# Editing a nanobody against a VOC domain-containing protein

The target, a VOC domain-containing protein: MKIACTHLWVHDQEVALKFWTEKVGMEVREDVSFPEEMGAFRWLTVGPPGQDDVSIVLMAVPGAPVMDESTREQVLDLTAKGFAGTVFLTTDDCQASYEQLSARGVEFTEPPNQMPYGIDSGFRDPSGNSVRLTQRTI

The starting nanobody, numbered sequentially along its chain: EVQLQASGGGLVQPGGSLRLSCAASGITVSDNYMSWYRQAPGKQREVVATINDEGKIKYQDSVEGRFTISRDMAKNTVYLQMNSLKPEDTAVYFCNALRPYFNAGLYWGQGTQVTVSS

Every structure here, and every gain, loss or tie, is a computational estimate rather than a measurement.

1. Is any binding benefit predicted from Y33F+L98Q+L106V? Result: None. It is a large predicted liability, and the starting design remains the incumbent. In that design, Y33 in CDR1 lies against target F34 and M38 and hydrogen-bonds to the M38 backbone. In CDR3, L98 meets target F34, F41 and W43, while L106 meets target E30 and W43. The variant cannot be placed reliably on the target. Polar glutamine among aromatic rings is a plausible cause, but the lost hydroxyl and the shorter valine could also contribute.

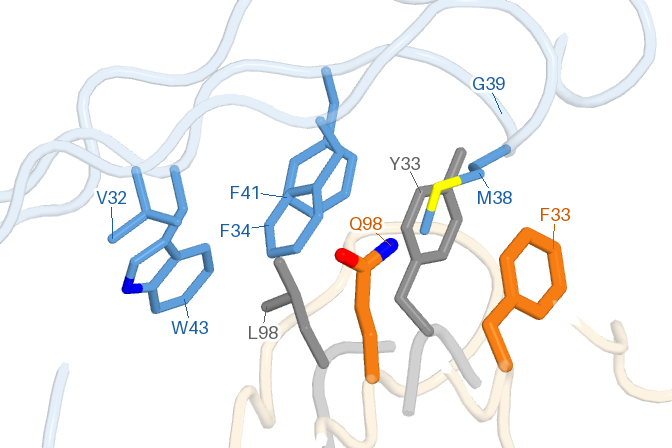
L98Q and Y33F, with old side chains gray, new ones orange, and target residues including F34, M38, F41 and W43 blue. Throughout, dashed lines are the polar contacts of just the one model drawn; some don't hold up in repeat predictions, and the text doesn't count them.

2. True or false: the F102Y variant would outperform the incumbent in predicted binding. Result: False, the two would roughly tie, and the incumbent stays. F102 in CDR3 touches target W9, V66 and M67, whereas tyrosine keeps only V66. This suggests that the contacts with target W9 and M67 are dispensable.

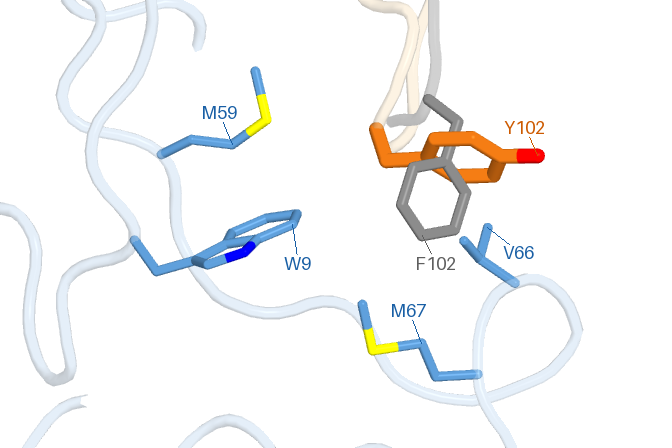
F102Y beside target W9, M59, V66 and M67.

3. Does I51L weaken the modelled interaction between binder and target? Result: Yes, it is predicted to weaken it, and the edit is dropped. I51 in CDR2 has no consistent contact with the target, yet the leucine variant lacks a dependable bound position. The contacts do not explain this loss.

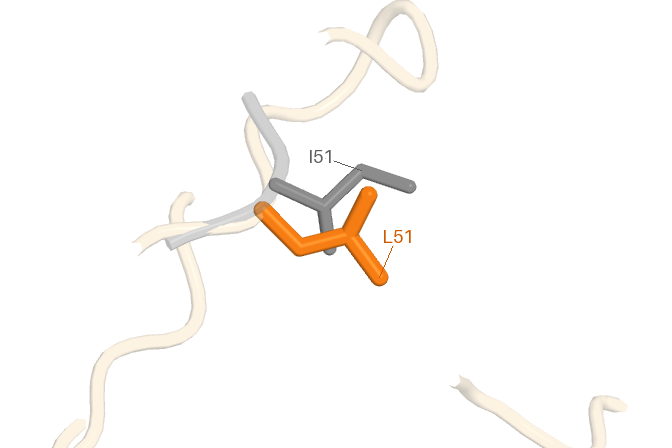
I51L, with no target residue near enough to be drawn.

4. Would you expect G105L to push the binder's affinity up or down? Result: Down, by prediction, so glycine stays. G105 in CDR3 only grazes target W43, and with leucine there the binder's placement becomes uncertain. Perhaps there is no room for a bulky side chain, or the loop needs glycine's backbone freedom.

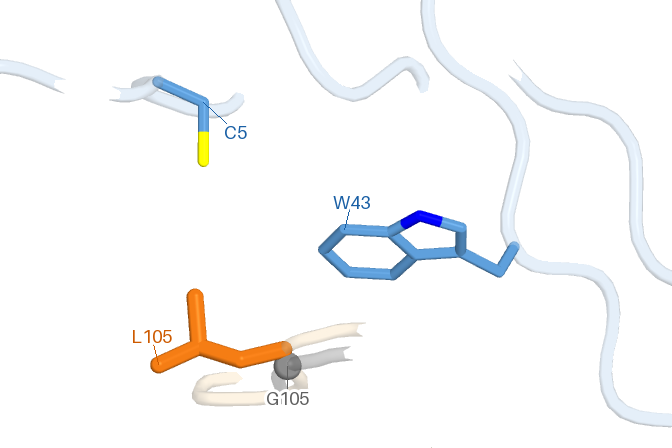
G105L near target C5 and W43.

5. Is there any computed binding benefit from Y33L+P100V+F102L? Result: None. The predicted loss is large, and the incumbent holds. The edits remove the rings through which binder Y33 meets target F34 and M38, binder P100 meets target F41, and binder F102 meets target W9, V66 and M67. No trustworthy complex emerges to show what the replacements do. Losing flat aromatic surfaces or proline's rigidity could be costly, but the effects cannot be separated.

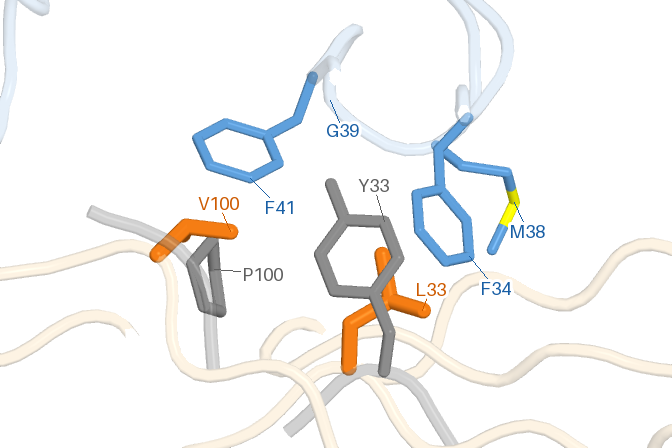
Y33L and P100V with target F34, M38, G39 and F41.

6. True or false: Y33Q+F102L+L106A would beat the incumbent in modelled binding. Result: False, it is predicted to fall far short and is set aside. Glutamine replaces the ring resting on target F34 and M38, leucine replaces the one beside target V66, and alanine shortens the reach toward target E30 and W43. The binder's position is again unresolved. A combined loss of nonpolar surface is a reasonable inference, with no single edit to blame.

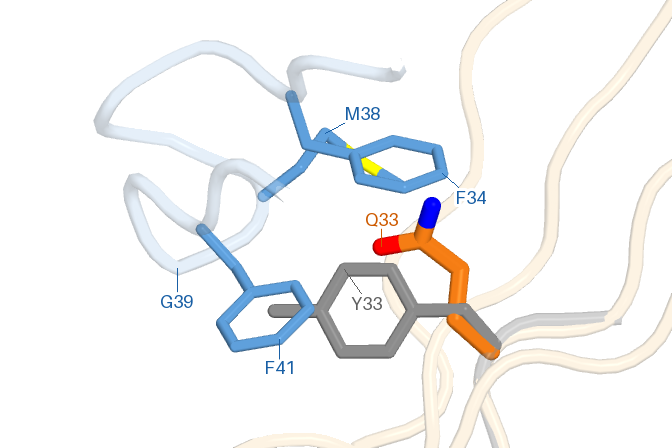
Y33Q, with the variant overlaid on the earlier design's pose, near target F34, M38, G39 and F41.

7. Does T50N loosen the binder's predicted hold on the target? Result: No, the computed interaction is essentially unaffected, and the incumbent stays. Asparagine at this CDR2 position touches target F34 and M38, just as threonine does. Binder Y33 leaves target M38 and moves its hydrogen bond to the target G39 backbone. Binder K56 gains a hydrogen bond to the target E37 backbone, and binder L106 reaches target V32. New contacts, it seems, need not add up to an advantage.

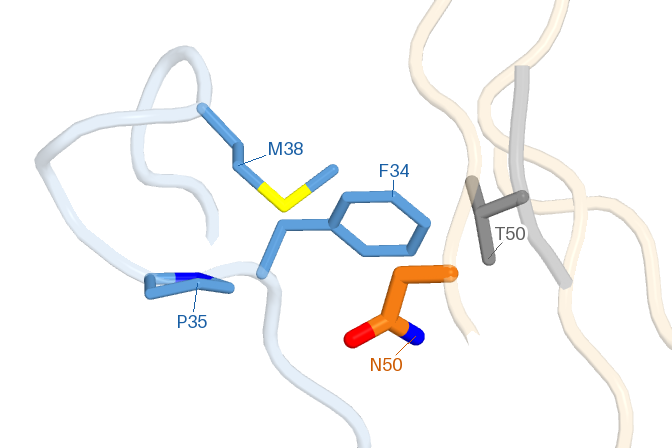
T50N beside target F34, P35 and M38.

8. In your opinion, does T50M move predicted affinity up or down? Result: Up, and this variant becomes the incumbent. Threonine touches target F34 and M38, while methionine lies against target F34 and P35. Binder N52 now reaches target F34, and binder A104 gains contact with target F41 as binder Y101 loses it. Binder Y33 shifts from target M38 to G39, but it also does so with T50N, which brings no gain. The likelier explanation is that a long, flexible, nonpolar side chain suits this hydrophobic patch better than a short polar one.

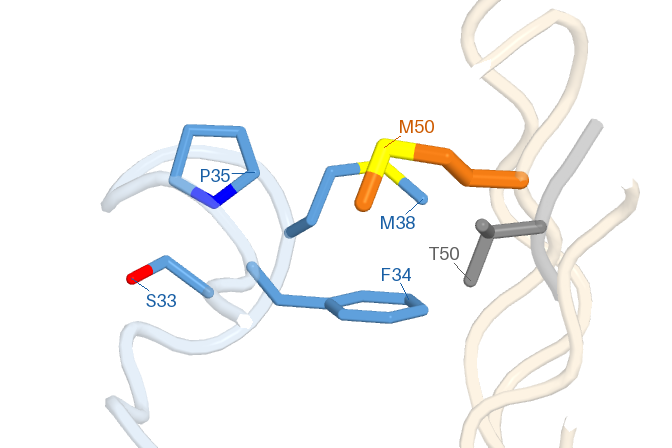
T50M with target S33, F34, P35 and M38.

9. Does Y33Q+N96S+R99S bring any expected binding benefit? Result: None. It is a predicted liability and is not kept. Binder Q33 still touches target F34 but loses tyrosine's packing and backbone hydrogen bond at target G39. In CDR3, N96S gives up a faint contact with target V32, and position 99 skims target F41 either way. Binder K58 gains packing against target P35 and E37, while binder A104 loses target F41. The missing tyrosine is a natural suspect, although this variant does not isolate it.

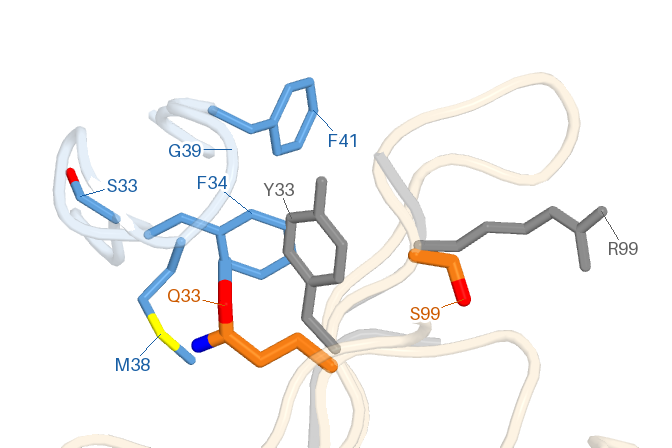
Y33Q and R99S near target F34, M38, G39 and F41.

10. True or false: N52F+K56D+A104V would surpass the incumbent in computed binding. Result: False, it is predicted to do far worse, and the incumbent stands. Binder N52 rests on target F34 and M38 and hydrogen-bonds to the M38 backbone, which a phenylalanine side chain cannot do. Binder K56, also in CDR2, touches target M38, and aspartate there might be repelled by target E37. A104 in CDR3 sits against target F41 and W43, where branched valine might crowd. With no reliable model of the bound variant, all of these remain possibilities.

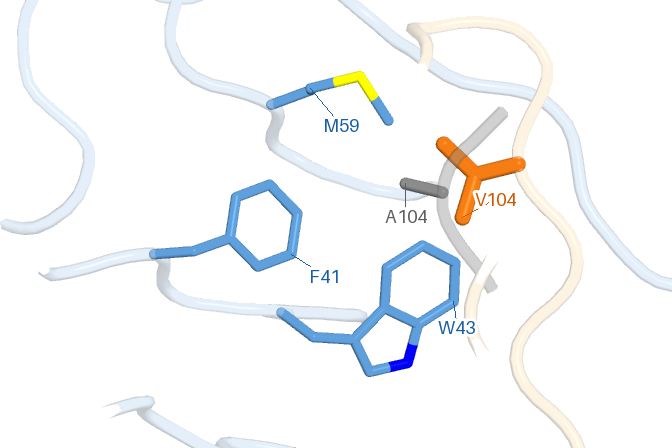
A104V beside target F41, W43 and M59.

11. Is L98Y expected to weaken the interaction? Result: Yes, the predicted weakening is severe, so leucine stays. Binder L98 nestles among target F34, F41 and W43, and the tyrosine variant finds no convincing fit. Aromatic neighbours do not guarantee a welcome for another ring: tyrosine is probably too bulky here, or its hydroxyl too polar.

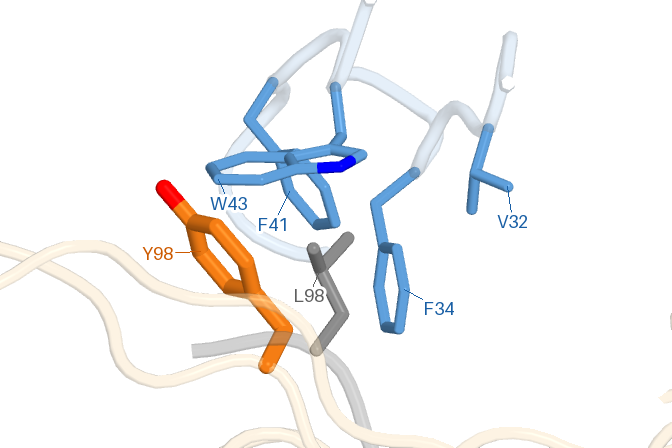
L98Y among target V32, F34, F41 and W43.

12. Which way would you say Y33G+K56N+A104Y pushes modelled affinity? Result: Down, by a wide margin, and the incumbent is unchanged. Binder G33 only brushes target F34 and loses the hydrogen bond to target G39. Binder N56 merely skims target E37 and M38, where lysine lies against M38, and binder N52 loses target F34. Binder Y104 keeps target W43 but exchanges target F41 for M59. The thinner coverage of target F34 through G39 may explain the loss, though the edits are not tested apart.

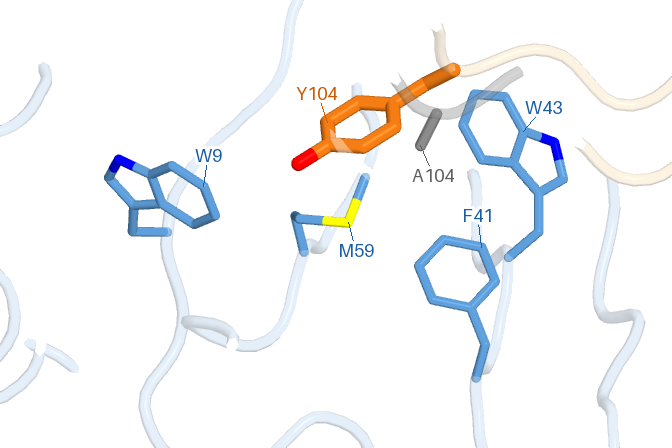
A104Y with target W9, F41, W43 and M59.

13. With T50M in place, is there any predicted binding benefit from F102Y? Result: No benefit and no harm are predicted, so the incumbent stays. Once more, tyrosine keeps target V66 and lets go of target W9 and M67. Either ring appears acceptable at this position.

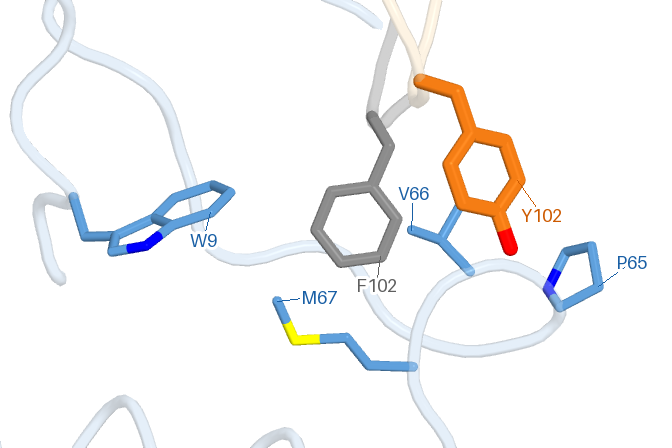
F102Y near target W9, P65, V66 and M67.

14. True or false: I51L+R99L+F102Y would outperform the incumbent in predicted binding. Result: True, by a large margin, and it becomes the incumbent. Binder Y102 gives up target W9 and M67, keeps V66, and now hydrogen-bonds to the target P65 backbone. Before and after, binder position 51 only grazes target F34 and M38, as position 99 does target F41. Binder L98 gains target S33, binder Y101 gains target P65, and binder A104 loses target W43. Recall that I51L alone hurts the starting design and F102Y alone is neutral. R99L, or the edits acting together, may settle CDR3 more favorably, but none can take sole credit.

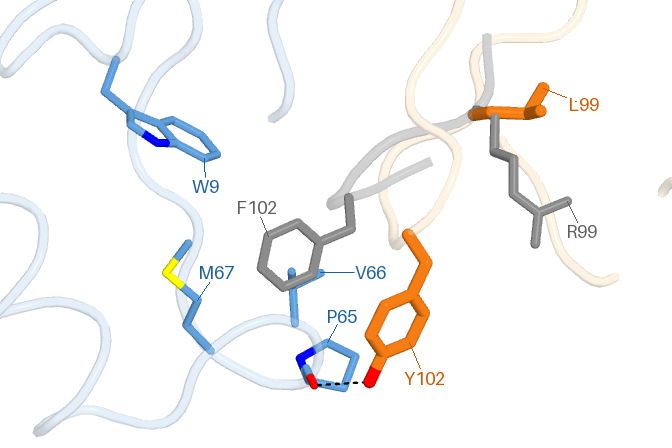
F102Y and R99L, shown with target W9, P65, V66 and M67.

15. Does P100I weaken the computed interaction? Result: Yes, it is predicted to weaken it, and proline is retained. Both side chains lie against target F41, so the contacts do not account for the difference. Proline's constrained backbone may help shape CDR3, which would also fit the loss in the variant containing P100V.

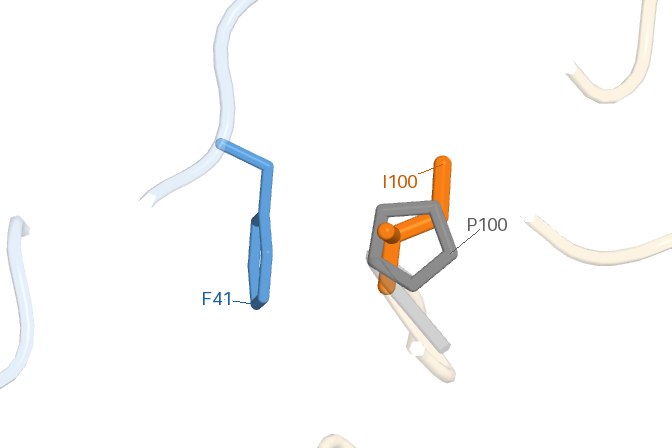
P100I beside target F41.

16. What is your view: does A104P send predicted affinity up or down? Result: Up, and the edit joins the incumbent. Binder A104 touches target F41, and proline keeps that contact while adding target M59. Its compact ring plausibly fills a little more nonpolar space and stiffens the loop. Valine and tyrosine here appear only in much poorer variants with other edits, so we cannot assume that added bulk alone helps.

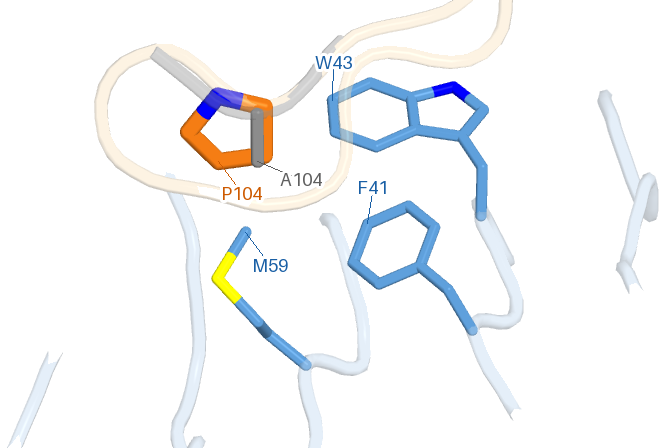
A104P with target F41, W43 and M59.

17. Is any binding benefit expected from L98R? Result: None. It is a major predicted liability, and the incumbent stays. Binder L98 now lies against target V32, S33 and F41, whereas the arginine variant has no credible bound arrangement. Burying a long, charged side chain there is probably costly. Together with the glutamine and tyrosine variants, this points to a site that prefers a medium-sized hydrophobic residue.

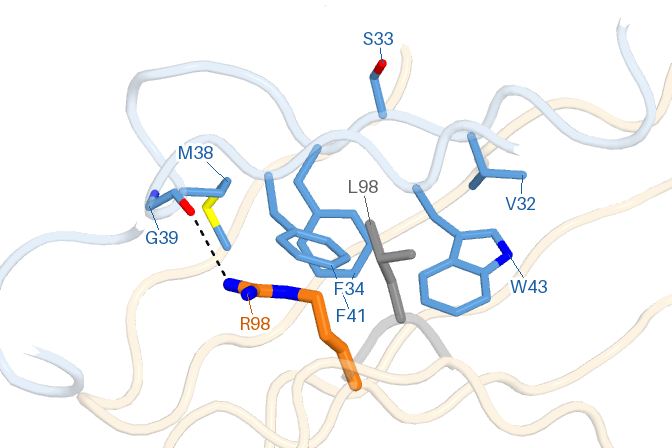
L98R among target residues including V32, S33, F34, F41 and W43.

The best design overall carries T50M+I51L+R99L+F102Y+A104P. It is predicted to bind far better than the starting nanobody, and its interface is modelled with confidence.

Its sequence: EVQLQASGGGLVQPGGSLRLSCAASGITVSDNYMSWYRQAPGKQREVVAMLNDEGKIKYQDSVEGRFTISRDMAKNTVYLQMNSLKPEDTAVYFCNALLPYYNPGLYWGQGTQVTVSS

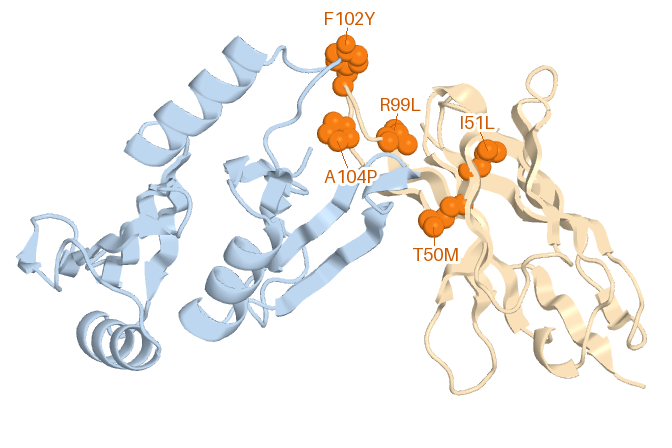
The whole final complex, with the target pale blue, the binder pale orange, and side chains that differ from the start as orange spheres.

So what does this target want from a binder? The predictions favor well-fitted nonpolar side chains around target F34, F41 and W43. On the binder, that means methionine at 50 against target F34 and P35, leucine at 98 against target V32, S33 and F41, and prolines at 100 and 104 against target F41, the latter also reaching target M59. Binder Y33, which ends up against target F34, G39 and F41, and binder L106, against target E30, V32 and W43, also look worth keeping, though neither is edited alone.

Around that core, the favored design makes polar contacts. Binder N52 and K56 hydrogen-bond to the backbones of target M38 and E37, respectively, and binder K58 forms a salt bridge with target E37. Binder Y101 and Y102 cover target P65 and V66, with Y102 hydrogen-bonding to the P65 backbone. The support for I51L+R99L+F102Y applies to the set as a whole.

The predictions argue against bulky, polar or charged replacements for binder L98, against leucine in place of binder G105, and against giving up binder P100. They also disfavor the combinations that replace binder Y33 or strip away the native side chains at binder positions 52 and 56.